# Editing a helical minibinder against ribonuclease VapC

The target is ribonuclease VapC from Acidobacteriota: MKGYLLDTNVVSELRKGDRGNRKLAEWYRQRAKRELFLSVITLAEIRRGIALIQRRDPLQAAVLERWCETLQTEFGRVGHLLPVAPAEASVWGGLMALRTLPILDAFLAATARTHQLTLVTRNEEDFAGLPIDLVNPFA

The starting binder has 87 residues: NREELRREKRREFREEMEELFEELEEQIDDVAEFYKERARRHHGHGHHHGPHHLTREELRRRLKEELDDFMKFLELMIDFFLDDEAQ

Co-folded model of the target and the binder:
């Protein structure tokens, strides 16, 4: 299926709404509905961030927790919240043999490749040379 | 009918935001106490003149601002979140 897998930084920037990056917002508006996907890895990263700020800013942590729950519910409801399954593990092994990269980034790349999705990222260089399609709407 | 679906989804999100506001507002005294405790620890001294401290009113205002931003995010994404079948 044609579509885009959003990395964590992209999702976090979209949360800012009209205060966020203008190029990203324009990129989003040009996309057809149901083209966007999230990985469970992105949810894990978001929830780790919430846990880290809990003691420092519990009000923001509570709002972010509901935001994260909304992402999980809404992307899950439309079937666009992607798991890490044996297919991703196989692709991950192949990608890491080509080029060593951080474990979670490799799972995002593996998810994108498994589902033939374009990975949306601010940091194209982190994925350079991998057999995956990339787009950087911040550039 | 897509306009009706959008209106219904917007209403659902608004209701969720109102519920979240009420839930967090009920806890706001505990949150205000948390900020006062944190400020004492991070300054290394007792109270000093002119420190920013978060009053109940200031925390309530921040909560409204955070939920307004959240609602703006939901508005940005609302067409993606609609529960309609692809045509």
């Amino acid at each position: 299926m044609k579509g885009y897998l959003l990395d964590t930084n992209v999702v976090s920037e979209l949360r800012k709404g009209d205060r966020g990056n203008r190029k990203l917002a324009e990129w989003y508006r040009q996309r057809a509905k149901r083209e966007l996907f999230l990985s469970v890895i992105t949810l894990a990263e978001i929830r780790r961030g919430i846990a880290l700020i809990q003691r420092r800013d519990p009000l923001q942590a509570a709002v972010l927790e509901r935001w994260c729950e909304t992402l999980q519910t809404e992307f899950g409801r439309v079937g666009h919240l992607l798991p890490v399954a044996p297919a991703e593990a196989s692709v991950w092994g192949g990608l890491m043999a080509l080029r060593t990269l951080p474990i979670l980034d490799a799972f995002l790349a593996a998810t994108a490749r498994t589902h033939q999705l374009t990975l949306v990222t601010r940091n194209e260089e982190d994925f350079a040379g991998l057999p995956i399609d990339l787009v950087n709407p911040f550039a | 009918n897509r306009e009706e679906l959008r209106r219904e989804k917007r209403r659902e999100f608004r209701e969720e935001m109102e519920e979240l506001f009420e839930e967090l507002e009920e806890q706001i005294d505990d949150v205000a106490e948390f900020y006062k405790e944190r400020a004492r620890r991070h300054h290394g001294h007792g109270h000093h003149h002119g420190p920013h401290h978060l009053t109940r009113e200031e925390l309530r205002r921040r909560l409204k601002e955070e939920l307004d931003d959240f609602m703006k995010f939901l508005e940005l994404m609302i067409d993606f979140f609609l529960d309609d079948e692809a045509q």

The binder lays two helices across a largely helical site. Its first helix runs past target R56, P58, R66 and E74. Its second presents hydrophobic side chains to target L14, Y28, L36, V63, W67 and F75, with charged target residues such as D18, R19 and R77 around the rim.

Nothing here was measured: all structures and binding effects are computational predictions. Each design is made from the best so far, called the working design, and compared with it. Edited positions always belong to the binder.

## Design 1: D69E and L76M

In the second helix, D69 forms a salt bridge with target R19, while L76 rests against target Y28 and shares a backbone hydrogen bond with it. With D69E and L76M, the binder is predicted to bind more tightly, and both edits enter the working design.

E69 keeps the bridge and also lies along target R19. M76 keeps the old contacts and adds target L14. Extra reach plausibly helps, though either edit could be responsible.

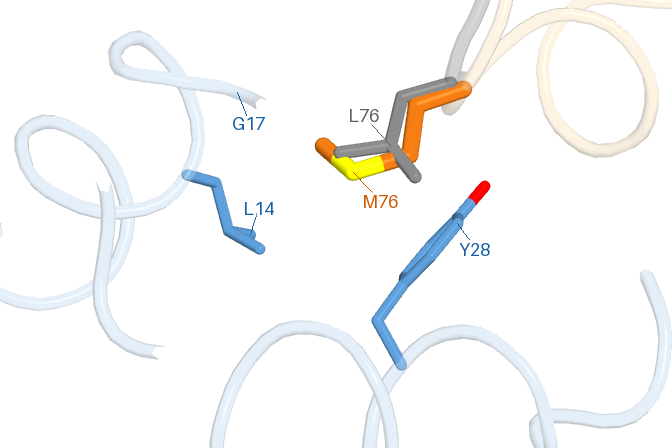
L76M near target L14, G17 and Y28, with the old side chain gray, the new one orange and target residues blue. In every panel, a dashed line is a polar contact in that particular model; the text goes by what most predictions agree on, which may be fewer bonds.

## Design 2: F70L

F70, midway along the second helix, lies against target R66 and W67. On this prediction, F70L would weaken binding, so it is dropped.

Leucine touches the same two residues. Its smaller, branched side chain probably covers them less well than a flat aromatic ring.

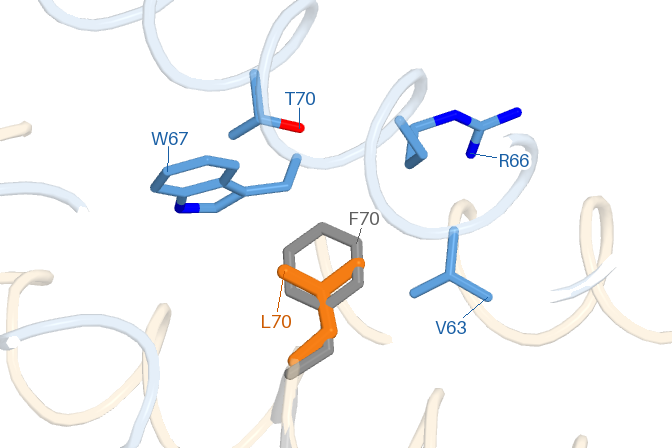
F70L beside target V63, R66, W67 and T70.

## Design 3: M77L

M77, in the second helix, touches both target Y28 and F75. The M77L variant's predicted affinity is far lower than the working design's, and methionine stays.

Leucine retains target Y28 but loses F75. Spanning the two rings seems to require a long, flexible chain, so hydrophobicity alone is a poor guide.

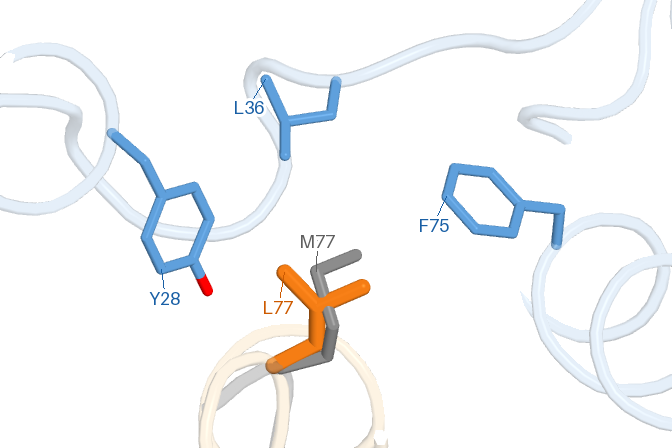
M77L among target Y28, L36 and F75.

## Design 4: F34E

F34, in the first helix, leans on target R55 and P58. The F34E variant is expected to bind about as well as the working design and is not kept.

Glutamate finds no lasting partner despite the nearby arginines, while binder V31 settles against target P58 and L59. Either the ring contributes little or this adjustment offsets its loss.

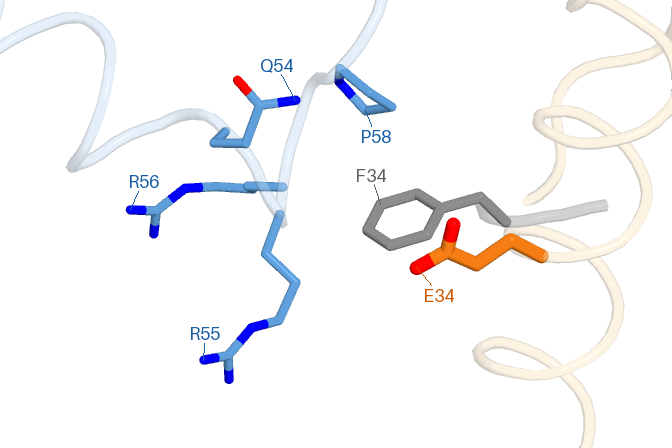
F34E near target R55, R56 and P58.

## Design 5: R38Y and F70Y

R38, in the first helix, contacts target R56 and hydrogen-bonds to its backbone; F70 covers target R66 and W67. For the R38Y and F70Y variant, computed affinity is lower, and both edits are discarded.

Y38 still touches target R56 but loses the hydrogen bond. Y70 keeps its contacts and adds hydrogen bonds to target T70 and the R66 backbone. These may not repay the cost of stripping water from a hydroxyl, but the two edits cannot be separated.

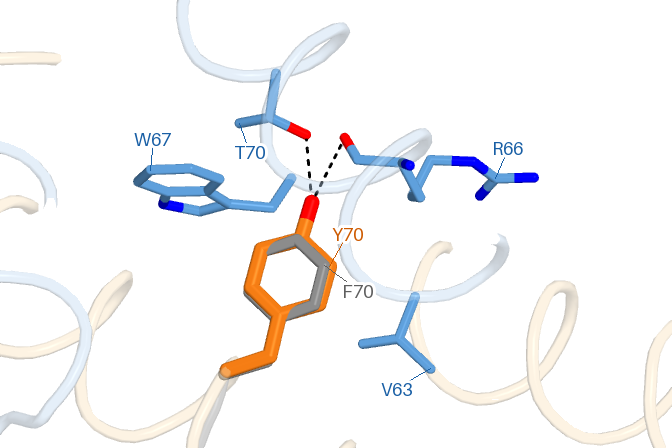
F70Y beside target V63, R66, W67 and T70.

## Design 6: V31Y

V31, in the first helix, only grazes target P58 and L59. With V31Y, the binder is predicted to hold the target more tightly, and the edit joins the working design.

Tyrosine sits properly against both residues, and binder L24 and Y35 also gain contact with target L59. The larger ring probably fills space that valine leaves open; proline and leucine both make good nonpolar partners for an aromatic face.

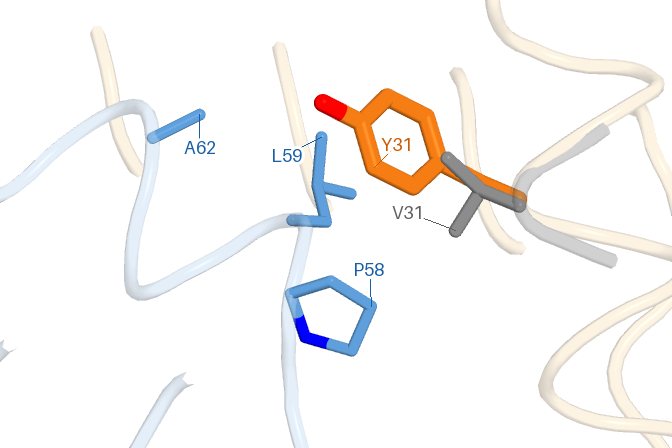
V31Y beside target P58, L59 and A62.

## Design 7: F13L and L59F

F13, in the first helix, rests on target E74. Binder L59, in the second, just brushes the target's own L59. On this prediction, F13L with L59F would make binding much weaker, so neither is kept.

L13 loses steady contact, while F59 gains a firmer one with target L59. The salt bridge from binder E23 to target R66 also disappears. The lost ring, crowding at position 59, or both may be to blame.

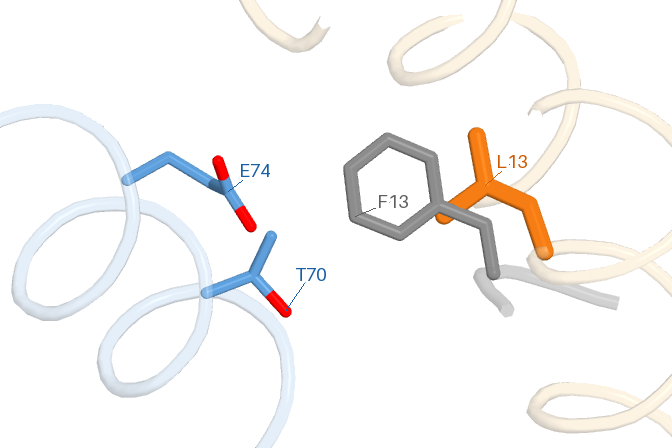
F13L near target T70 and E74.

## Design 8: R38Q and F80G

R38 touches target R56, and F80, late in the second helix, nestles among target Y28, A32, R34 and L36. Predicted affinity with R38Q and F80G is far lower, and the pair is dropped.

Q38 only skims target R55, and G80 scarcely reaches target R34. Glycine leaves a hollow unfilled and tends to destabilize helices, making it the likelier cause, although it is not tested alone.

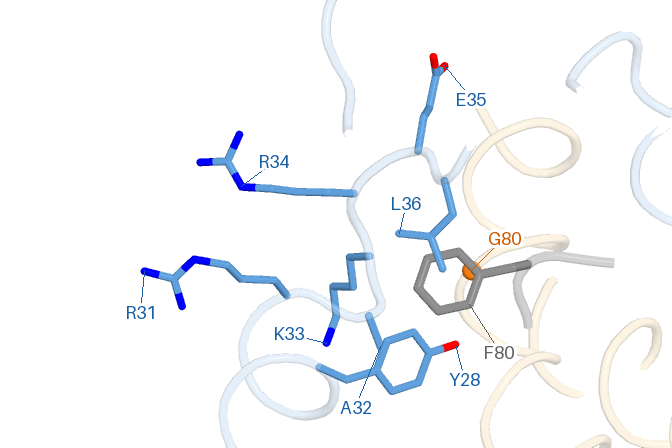
F80G among target Y28, A32, R34 and L36.

## Design 9: F34Y and R38E

In the working design, F34 touches target R56 and P58, and R38 touches target R56. The F34Y and R38E variant is expected to bind about equally well and is set aside.

Y34 contacts target P58 and R55, hydrogen-bonding to the latter's backbone. E38 makes only glancing contact with target R55. Charge reversal yields no salt bridge, perhaps because this edge is open to water.

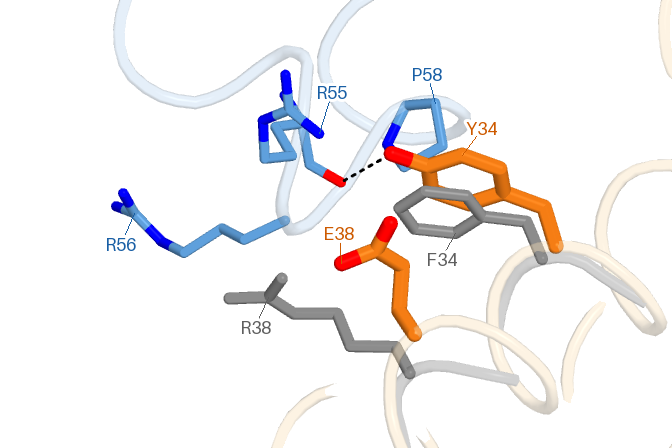
F34Y and R38E near target R55, R56 and P58.

## Design 10: E69Y and E85Q

E69 forms a salt bridge with target R19, while E85, in the tail, has no regular partner. For E69Y with E85Q, computed affinity is similar, and neither is adopted.

Y69 lies against target R19, Q85 remains free, and binder K72 loses its bridge to target D18. Ring contact may compensate, or these rim bridges may be worth little.

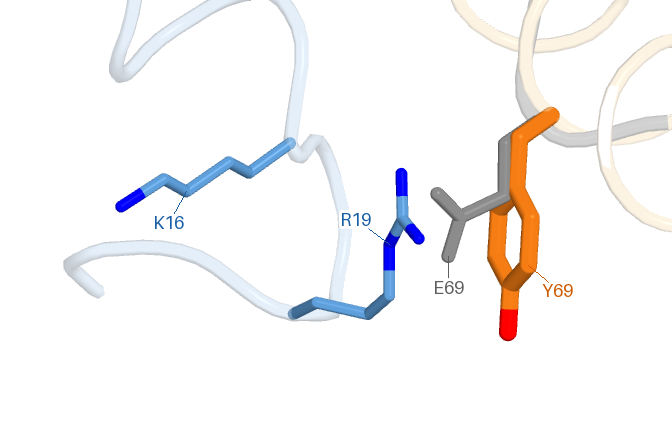
E69Y near target K16 and R19.

## Design 11: M77V

M77 spans target Y28 and F75. With M77V, the binder is predicted to bind less tightly, so methionine remains.

Like leucine, valine touches target Y28 but misses F75. Both results suggest that reaching the second ring matters.

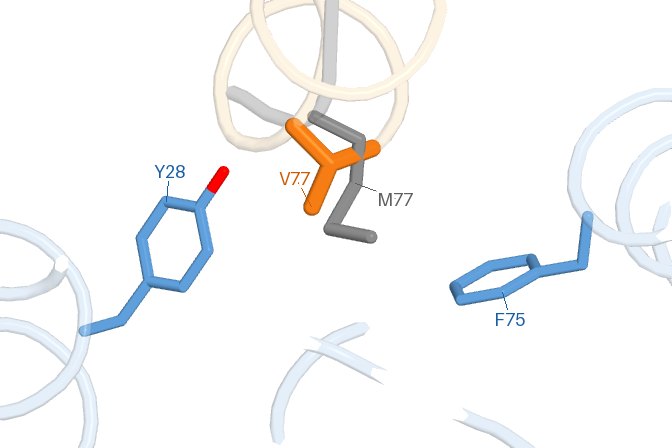
M77V beside target Y28 and F75.

## Design 12: R38E and D84A

R38 rests against target R56, and D84, in the tail, makes no lasting contact. On this prediction, R38E with D84A would leave binding about the same, and the working design stands.

E38 again skims target R55. A84 meets target V78, and binder E85 gains a salt bridge to target R77. A flexible tail may pay for such contacts by losing freedom of movement.

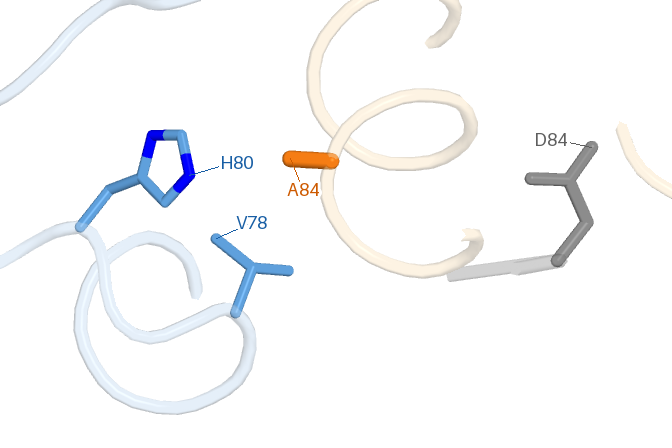
D84A near target V78 and H80, with the old binder laid onto the new pose.

## Design 13: F34Y and D83E

F34 contacts target R56 and P58, while D83, in the tail, touches target R77. Predicted affinity with F34Y and D83E is essentially unchanged, and neither is carried forward.

Y34 again hydrogen-bonds to the backbone of target R55, and E83 adds a salt bridge to target R77. Water probably competes well for both interactions.

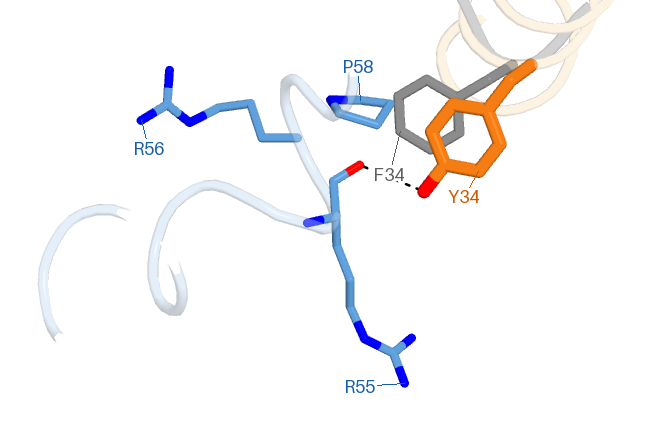
F34Y near target R55, R56 and P58.

## Design 14: L67Q

L67, in the second helix, sits against target V63. The L67Q variant is expected to bind less avidly than the working design and is discarded.

Glutamine loses that contact, although binder F21 now reaches target V63. A polar amide presumably suits this hydrophobic spot poorly.

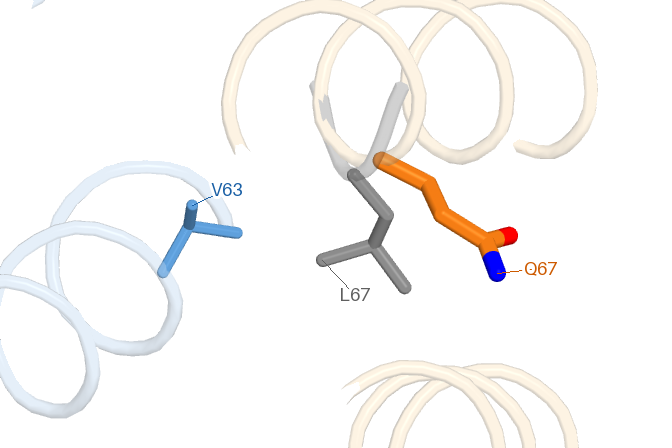
L67Q beside target V63.

## Design 15: I28L

I28, in the first helix, has no consistent contact with the target. For I28L, computed affinity is similar, and isoleucine stays.

Leucine just grazes target L59, which binder L59 now touches more firmly. The change is probably too small to matter.

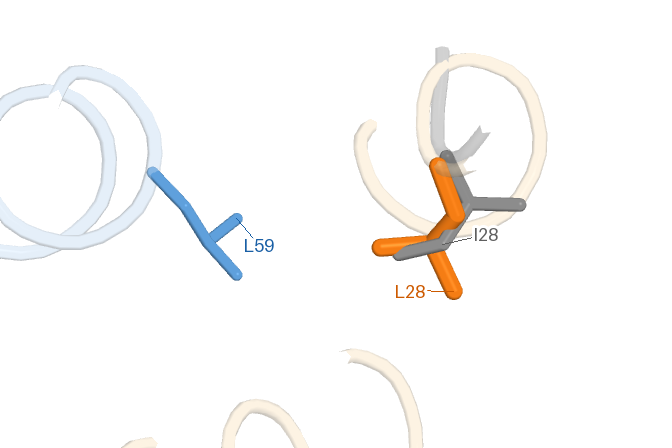
I28L near target L59.

## Design 16: F34M and L82T

F34 leans on target R56 and P58, and L82, in the tail, brushes target V78. With F34M and L82T, the binder is predicted to bind about as tightly, and neither is retained.

M34 keeps only target P58, while T82 gains a backbone hydrogen bond with target R34. Binder position 34 again appears tolerant.

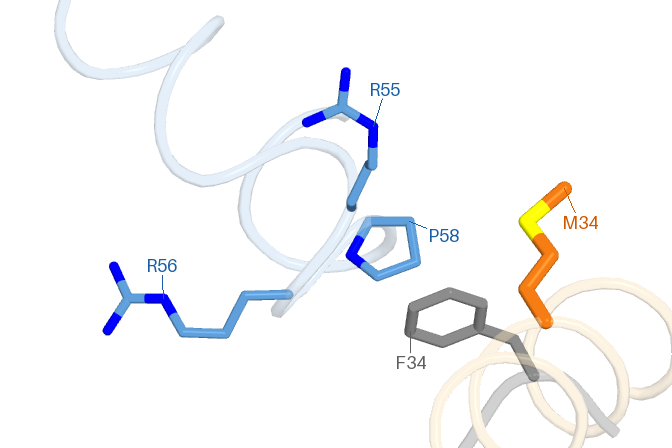
F34M near target R55, R56 and P58.

## Design 17: R2L and R38L

R2, at the start of the first helix, has no stable partner, while R38 touches target R56. On this prediction, R2L with R38L would make little difference to binding, so both are set aside.

L2 stays free and L38 maintains contact with target R56, suggesting that this contact needs no positive charge.

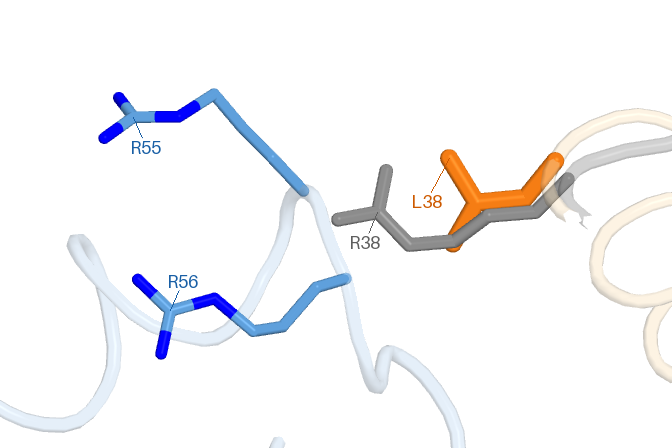
R38L near target R55 and R56.

## Design 18: Y31H and L82V

Y31 covers target P58 and L59, and L82 lightly touches target V78. Predicted affinity with Y31H and L82V is lower, and both are dropped.

H31 touches the same residues, while V82 loses contact. The smaller, more polar histidine may cover the patch less effectively, though the tail edit could contribute.

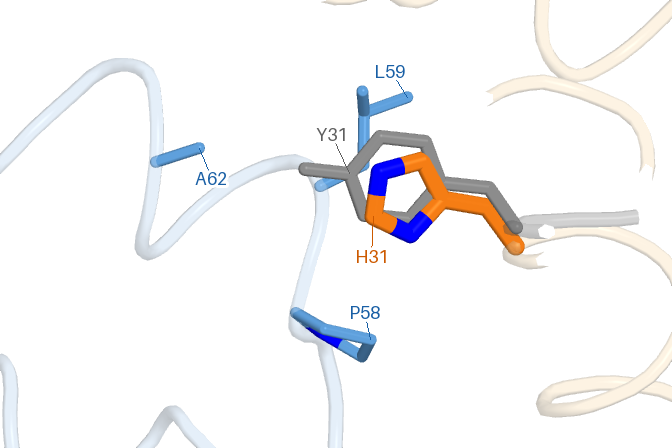
Y31H beside target P58, L59 and A62.

## Design 19: L59Y and M76V

Binder L59 grazes target L59, while M76 contacts target L14 and Y28. The L59Y and M76V variant is expected to bind far less avidly and is not kept.

Y59 still makes only marginal contact, and V76 keeps target Y28 but loses L14. Valine's short reach and poor fit in helices may matter. So may the ring at binder position 59, a feature shared with design 7.

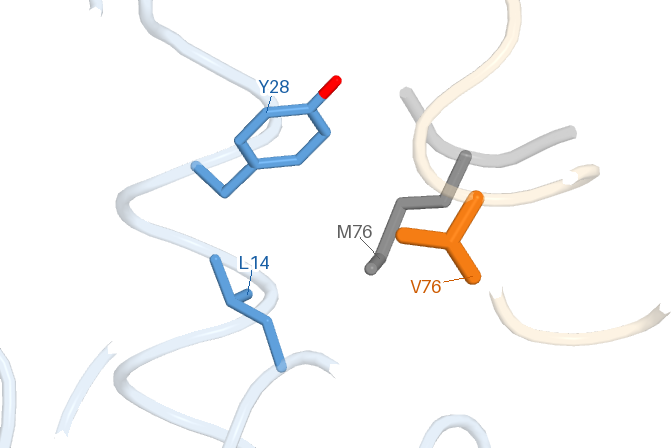
M76V beside target L14 and Y28.

## What this target wants from a binder

The best overall is design 6, which carries V31Y, D69E and L76M. It is predicted to bind much better than the starting binder, with a confidently modelled interface.

Its sequence is: NREELRREKRREFREEMEELFEELEEQIDDYAEFYKERARRHHGHGHHHGPHHLTREELRRRLKEELDEFMKFLEMMIDFFLDDEAQ

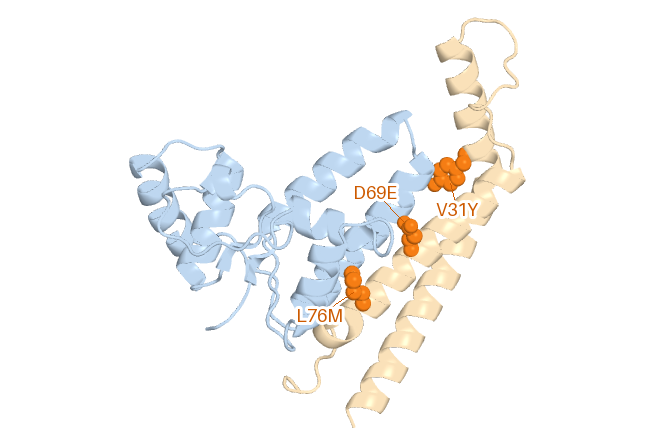
The final complex, with the target pale blue, the binder pale orange and side chains that differ from the start as orange spheres.

The predictions favor well-fitted hydrophobic side chains along the binder's second helix. Single edits support leucine at 67 against target V63, phenylalanine at 70 over target R66 and W67, and methionine at 77 reaching target Y28 and F75. Paired edits suggest, less directly, methionine at 76 for target L14 and phenylalanine at 80 for the hollow by target L36. Binder F73 and F81 also make hydrophobic contacts but are untested.

On the first helix, the predictions favor a large aromatic side chain at 31, covering target P58 and L59. Binder positions 34 and 38 and the tail generally tolerate change, and extra hydrogen bonds or salt bridges there bring no clear predicted gain.

The edits to avoid are those that shorten the central hydrophobic side chains or put a polar amide at 67. Shrinking binder F13 or placing a ring at binder position 59 also warrants caution, though neither is tested alone.